# Designing a nanobody against a DUF7700 domain-containing protein

The target was a DUF7700 domain-containing protein from Gammaproteobacteria.

Target sequence: MVTRRFNPPDLTNAIRQSLGSYELALVYRYITNDKGPTVHLFGPVSGEICEIIRFDCFENEPHFHLGISYLDKPIVNIESSEPLSWVLNELEEHLPNYLERSNANNELPEDWRSVVRQATQSFKAKAASWQ

Starting nanobody, numbered sequentially along the chain: DVQLVESGGGLVQPGGSLRLSCVASGFTISNYFMGWVRQAPGKGLEWVSEIRSRGNTHYADSVKGRFAISRDNAKNTLYLQMNRLKPEDTAVYYCARGEPGTGYVPYAGQGTQVTVSS

In silico complex, binder last:
Amino acid sequence: MVTRRFNPPDLTNAIRQSLGSYELALVYRYITNDKGPTVHLFGPVSGEICEIIRFDCFENEPHFHLGISYLDKPIVNIESSEPLSWVLNELEEHLPNYLERSNANNELPEDWRSVVRQATQSFKAKAASWQ
Amino acid sequence: DVQLVESGGGLVQPGGSLRLSCVASGFTISNYFMGWVRQAPGKGLEWVSEIRSRGNTHYADSVKGRFAISRDNAKNTLYLQMNRLKPEDTAVYYCARGEPGTGYVPYAGQGTQVTVSS
């Protein structure tokens, strides 16, 4: 069976926040017949830095991916009427659970909640400028 | 193992029709965005169409009104009905899982050749 991959999304203009060995990123993306802010988590999986989780807070079909670059689990639809706000709260409250569901080690620093809250505040402010 | 197996390509005259099929195994197609991309000789990959997890369909402007994407979830099979074919539709057509309109396509099949020639 032949499996082929295309280029990953362009994150050149993303806003990024380091979180120990992980990195959170926010960027506004356009895809065919959808658009919106997307939040990405990168970090180590089996010794390689890769995209672990992607939250696509699109206007028409908001959803997220777990283990996106190595497991590519089934898409989970975001049912909230405010997808980005919902995602940022999920990161503040439940990031370790998302890592576990993505079969990624929990290598978060002890102060991860404080850093994530700083990131989500920055992300909220930036996303407001896209309104 | 994820597998995508395309079929239904061939040689057809301008104005003709073809129906491509893609049998998926190793996953349930309705849990993903699925689509078709194509590659003309000597050219890069071009997005053609997608069907999203909730069933909404989208098309490139160059094929809108002529092509129709669909799926049969019970058979785990994706289809592309191609009508009013033009020579510029000549390409290898790939069934894809991912976001083909953005270039995020982690899985694609081996492709099926479509040739539109008089």
């Amino acid at each position: 069976m032949v499996t082929r991959r295309f280029n990953p999304p362009d994150l050149t203009n993303a806003i990024r926040q380091s979180l120990g060995s992980y990195e959170l990123a926010l960027v506004y993306r356009y895809i065919t017949n959808d658009k919106g802010p997307t939040v990405h988590l990168f970090g180590p999986v089996s010794g390689e830095i890769c995209e672990i989780i992607r939250f696509d807070c699109f206007e028409n079909e908001p959803h997220f991916h777990l283990g996106i670059s190595y497991l590519d689990k089934p898409i989970v639809n975001i049912e909230s009427s405010e997808p980005l706000s919902w995602v940022l709260n999920e990161l503040e409250e439940h990031l370790p659970n998302y890592l576990e569901r993505s079969n990624a080690n929990n290598e978060l620093p002890e102060d991860w909640r404080s850093v994530v809250r700083q990131a989500t505040q920055s992300f909220k402010a930036k996303a407001a400028s896209w309104q | 193992d994820v597998q995508l197996v395309e079929s239904g390509g061939g040689l057809v005259q301008p104005g003709g029709s073809l129906r491509l099929s893609c049998v998926a195994s190793g996953f349930t197609i309705s849990n993903y965005f699925m689509g078709w991309v194509r590659q003309a000789p000597g050219k890069g990959l071009e997005w053609v169409s997608e069907i999203r997890s909730r069933g909404n369909t989208h098309y490139a402007d160059s094929v809108k009104g002529r092509f129709a994407i669909s799926r049969d979830n019970a058979k785990n099979t994706l289809y592309l009905q191609m009508n009013r074919l033009k020579p510029e539709d000549t390409a290898v057509y790939y069934c894809a899982r991912g976001e083909p309109g953005t270039g995020y396509v982690p899985y694609a099949g081996q492709g099926t050749q479509v040739t539109v020639s008089s």

Every structure and outcome described here was predicted, and none was measured.

## Aromatic residues of CDR1 and CDR3

The first mutant combined F33R in the binder's CDR1 loop with Y107R in CDR3 and was predicted to be severely damaging. In the parent, Phe33 lay against target His63 and Ile75, while Tyr107 only grazed target Thr3, Arg4 and Asp72. The mutant could not be placed reliably. Arginine probably suited the partly nonpolar patch poorly, but the two mutations were not tested separately.

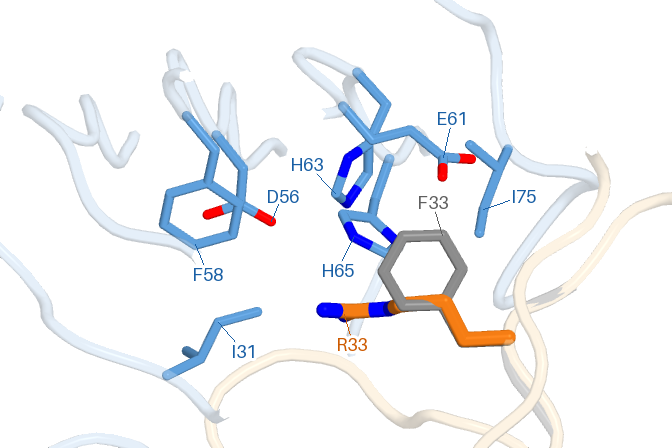
F33R laid onto the parent's pose, with the old side chain gray, the new one orange and target residues, including His63 and Ile75, blue. In every panel, a dashed line is a polar contact in that particular model; some don't hold up in repeat predictions, and the text doesn't count them.

With Y32V in CDR1, the modelled interface deteriorated. Tyr32 had hydrogen-bonded to the backbone of target Asp72 and rested on Lys73 and Pro74 in the same loop. Valine has neither the hydroxyl nor the broad ring, which may explain why no dependable pose emerged.

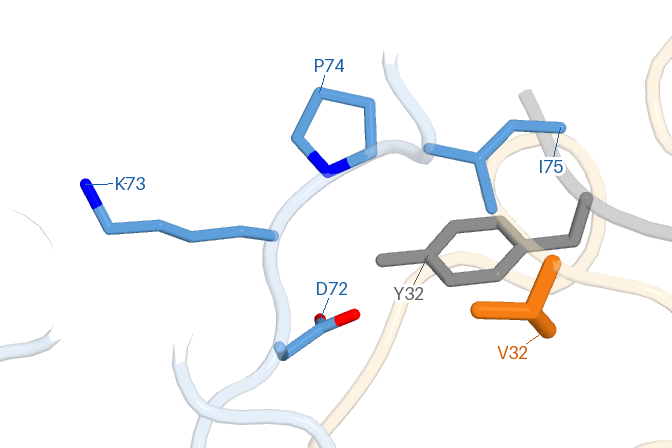
Y32V beside target Asp72, Lys73, Pro74 and Ile75.

## CDR3 and the target's N-terminal strand

G103R, in the middle of CDR3, was predicted to be highly damaging. Gly103 had only brushed target Asn7, and the mutant's placement was uncertain, so lost contacts explained little. The loop may have needed glycine's small size or backbone freedom.

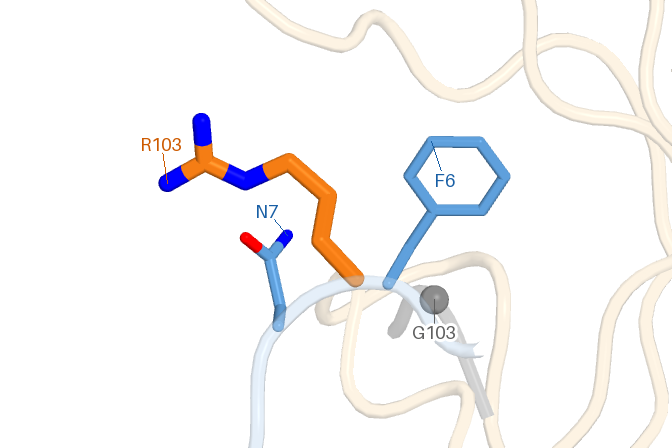
G103R near target Phe6 and Asn7.

When T102D and P106Y were made together in CDR3, the modelled interface improved greatly, and this mutant became the parent. Asp102 lay against target Ile31, as threonine had. Pro106 had only skimmed the target, whereas Tyr106 packed along strand residues Arg5, Phe6 and Asn7. Elsewhere, binder Ser53 gained a hydrogen bond to target Asn77, and binder Arg54 bonded to the backbone of target Pro62 and Ile78. Binder Arg52 lost its salt bridge to target Asp34, and binder Tyr104 left target Ile68. Replacing proline frees a backbone NH for strand pairing, a plausible source of the gain, although neither mutation was isolated.

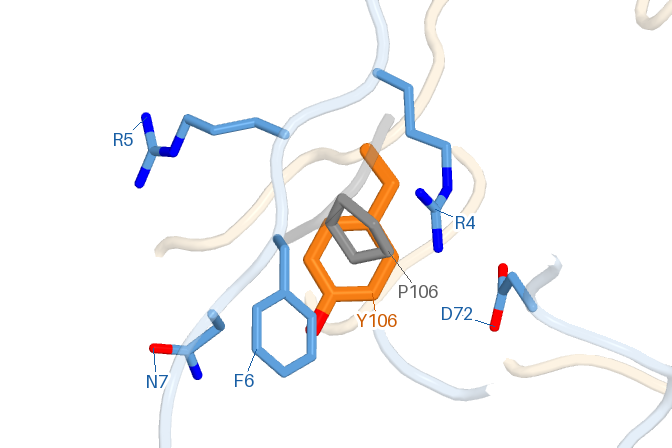
P106Y with target Arg4, Arg5, Phe6, Asn7 and Asp72.

The CDR3 mutation E99Y was predicted to be strongly damaging. Glu99 had hydrogen-bonded to target Asn7; tyrosine leaned on target Ile31 instead. Although the salt bridge from binder Arg52 to target Asp34 returned, binder Asn31 and Tyr32 lost their hydrogen bonds to target Ile75 and Asp72. The bulky ring seemed to fit only at the expense of CDR1.

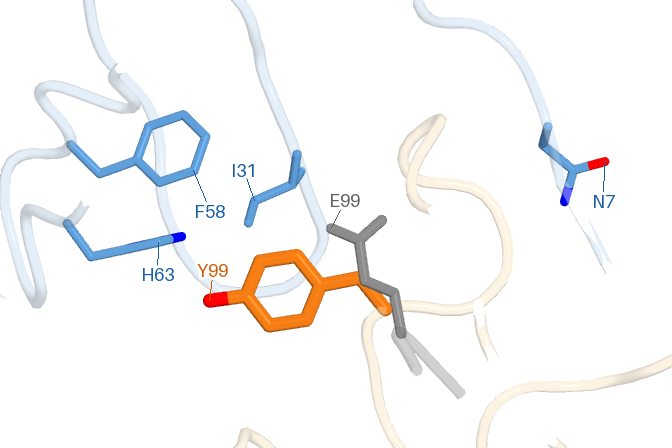
E99Y among target Asn7, Ile31, Phe58 and His63.

Pairing Y106L with Y107K made the modelled interface deteriorate sharply. The parent's two tyrosines had covered the target strand from Arg4 to Asn7, and without them no reliable pose was found. Loss of the rings, or a lysine's positive charge near target Arg4, could have been responsible.

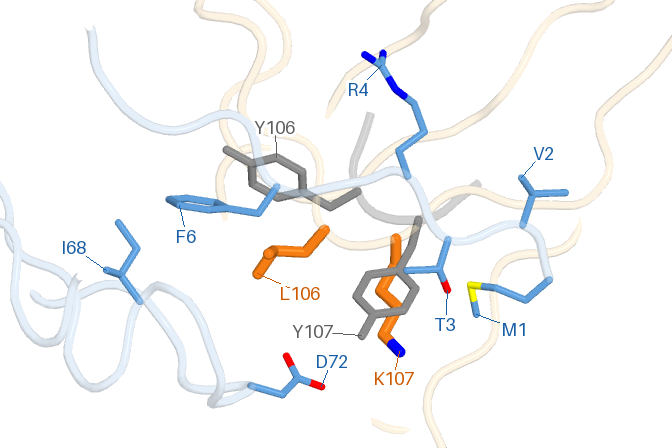
Y106L and Y107K near target Val2, Thr3, Arg4, Phe6 and Asp72.

A mutant carrying F33V in CDR1 and D102F in CDR3 was predicted to be very damaging. Phe33 had contacted target His63 and Ile75, and Asp102 target Ile31, but the mutant had no trustworthy placement. Valine may have been too short to fill its site, or phenylalanine too large at position 102.

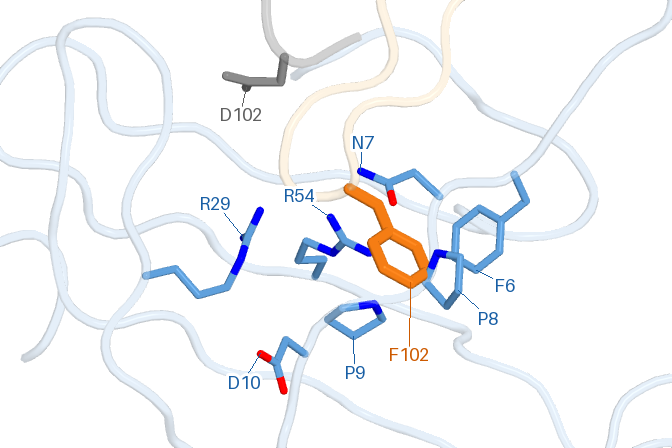
D102F laid onto the parent's pose, near target Asn7, Pro8, Asp10 and Arg29.

## CDR1 and CDR3 beside the target's loops

N31D in CDR1 was predicted to be advantageous and was carried forward. Like asparagine, Asp31 rested on target Pro74 and made a backbone hydrogen bond with target Ile75. The differences lay elsewhere: binder Glu99 gained a hydrogen bond to target His63, and binder Ala108 switched backbone partners from target Val2 to Thr3. Binder Gly101 and Asp102 lost contact with target Thr32 and Ile31. The local contacts did not explain the gain.

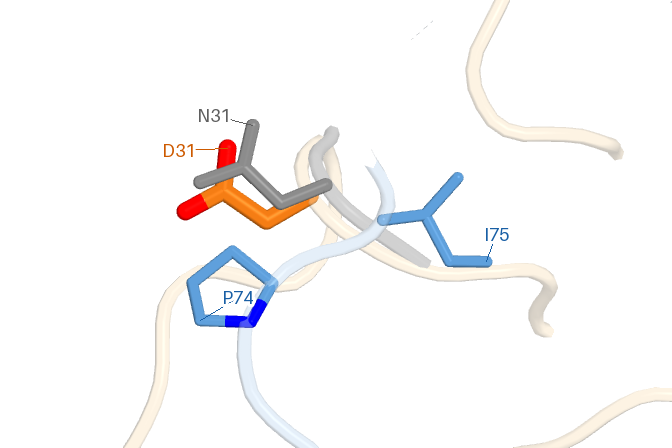
N31D beside target Pro74 and Ile75.

D102I in CDR3 was predicted to be tolerated, with essentially no change, and the parent kept Asp102. The aspartate by now only skirted target Asn7, Pro8, Asp10 and Arg29, and isoleucine sat just as loosely near target Arg29, Tyr30 and Arg54. Neither side chain appeared to contribute much.

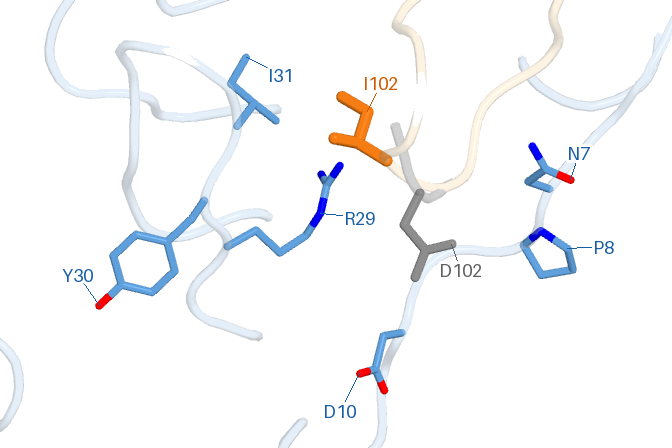
D102I near target Asn7, Asp10, Arg29 and Tyr30.

## CDR2 around target Glu61 and Asn77

With R52T in CDR2, the modelled interface deteriorated markedly. Arg52 had hydrogen-bonded to the backbone of target Thr32 and formed a salt bridge with target Glu61. Threonine hydrogen-bonded to Glu61 but offered no charge and no longer reached Thr32. Binder Asp31 and Tyr32 also lost their hydrogen bonds, suggesting that the long arginine helped seat CDR1.

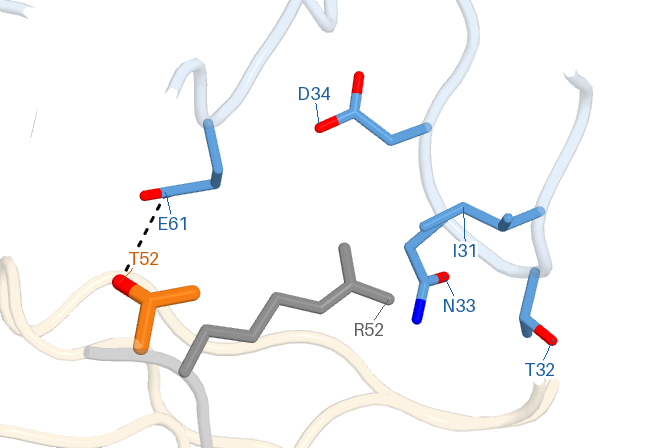
R52T with target Thr32, Asn33, Asp34 and Glu61.

At the edge of CDR2, H58N was predicted to be severely damaging. His58 had hydrogen-bonded to both Asn33 and Glu61 of the target. Asparagine kept the bond to Asn33 and touched target Thr32, but lost Glu61, and the salt bridge from binder Arg52 disappeared too. Histidine may therefore have held Glu61 in position for the arginine.

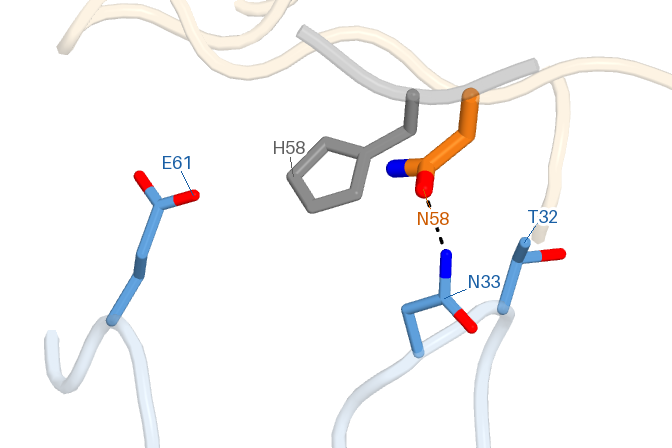
H58N beside target Thr32, Asn33 and Glu61.

Combining F33L in CDR1 with R54K in CDR2 caused a large deterioration of the modelled interface, leaving no credible pose. Binder Arg54 had lain against target Glu61 and Asn77 and bonded to the backbone of Pro62 and Ile78. Lysine might not span those backbone groups, and leucine might cover target His63 and Ile75 less well than a flat ring. Either could account for the result.

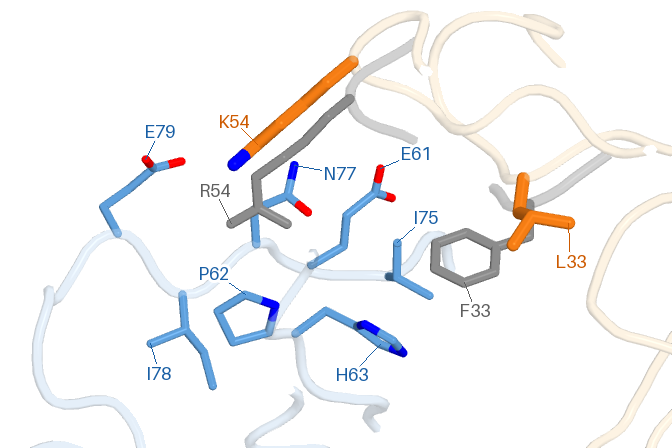
R54K and F33L among target Glu61, Pro62, His63, Ile75, Asn77 and Ile78.

N56L in CDR2, together with E99Q in CDR3, was predicted to be highly damaging. Asn56 had hydrogen-bonded to target Glu61, which leucine scarcely reached. Glu99 had bonded to target His63 and His65, whereas glutamine turned to the backbone of target Thr32. Charge repulsion with target Asp56 was relieved, and binder Arg52 and Arg54 gained salt bridges to target Asp34 and Glu79, but CDR1 again lost its hydrogen bonds. The added salt bridges apparently could not compensate.

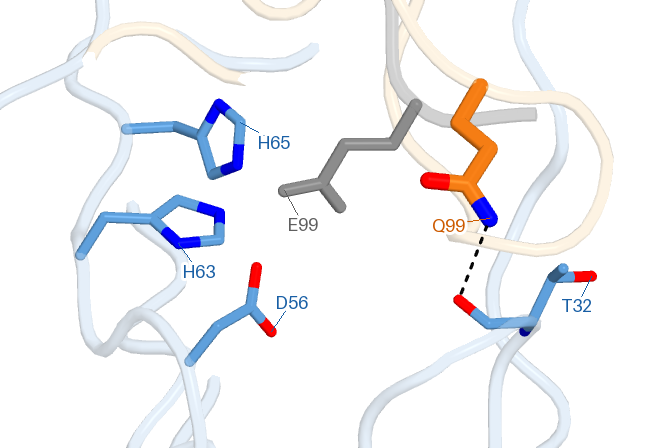
E99Q with target Thr32, Asp56, His63 and His65.

With S53T in CDR2, the modelled interface improved, and the mutation was kept. Threonine preserved serine's hydrogen bond to target Asn77 and added packing against target Ile75, probably through its extra methyl group. Binder Asp102 also gained a hydrogen bond to the backbone of target Asp10.

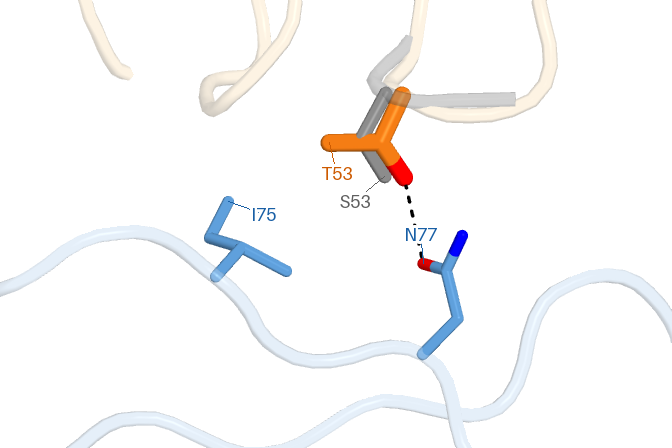
S53T beside target Ile75 and Asn77.

The pair F33L and R54M was predicted to be strongly damaging. Phe33 had rested on target His63 and Ile75, while binder Arg54 had hydrogen-bonded to target Pro62, Asn77 and Ile78. The mutant could not be positioned with confidence. Methionine cannot donate those bonds, but both mutants at position 54 also carried F33L, so the cause remained unresolved.

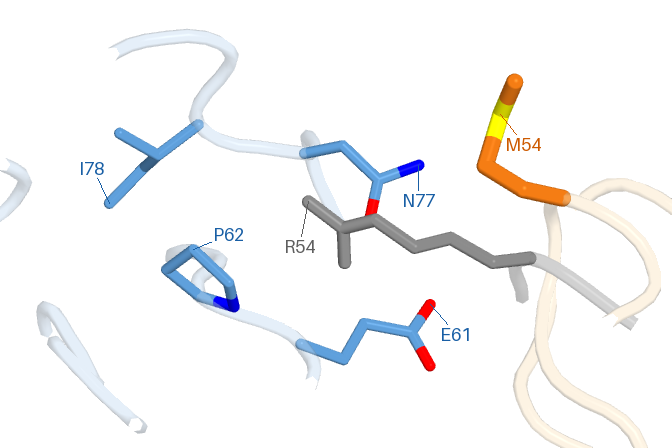
R54M near target Glu61, Pro62, Asn77 and Ile78.

## The interface as a whole

The best design carried N31D, S53T, T102D and P106Y, and its modelled interface was confidently placed and greatly improved over the start.

Final sequence: DVQLVESGGGLVQPGGSLRLSCVASGFTISDYFMGWVRQAPGKGLEWVSEIRTRGNTHYADSVKGRFAISRDNAKNTLYLQMNRLKPEDTAVYYCARGEPGDGYVYYAGQGTQVTVSS

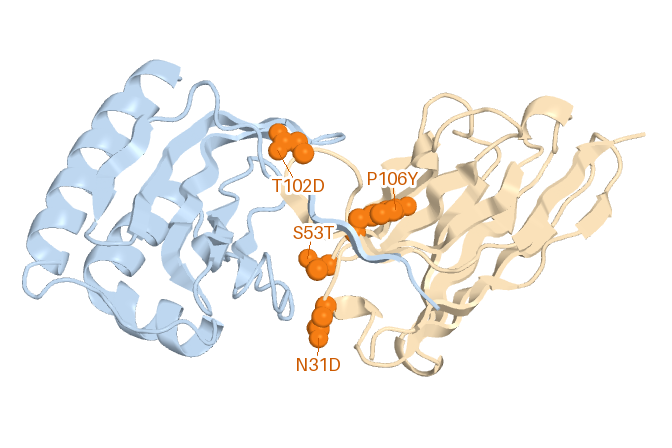
The final complex, with the target pale blue, the binder pale orange and side chains that differ from the start as orange spheres.

The predictions favored a CDR3 that ran along the target's N-terminal strand, with binder Gly103, Tyr104, Tyr106 and Ala108 pairing backbone to backbone with target Asn7, Arg5 and Thr3. Tyrosines at 106 and 107 suited this surface, on the evidence of double mutants, while position 102 accepted aspartate or isoleucine.

In CDR1, they favored aspartate at 31 and tyrosine at 32 against the target's Asp72 to Ile75 loop, and probably phenylalanine at 33, which was never changed alone. In CDR2, they favored Arg52 and His58 engaging target Glu61, and threonine at 53 for both hydrogen bonding and packing. Less certainly, they favored the hydrogen-bond donors Arg54 and Asn56 in the same loop.

The predictions argued against arginine at 103, tyrosine in place of Glu99, and the smaller side chains tried at 32, 52 and 58. More broadly, they disfavored changes that gained a salt bridge while pulling CDR1 away from the target's backbone.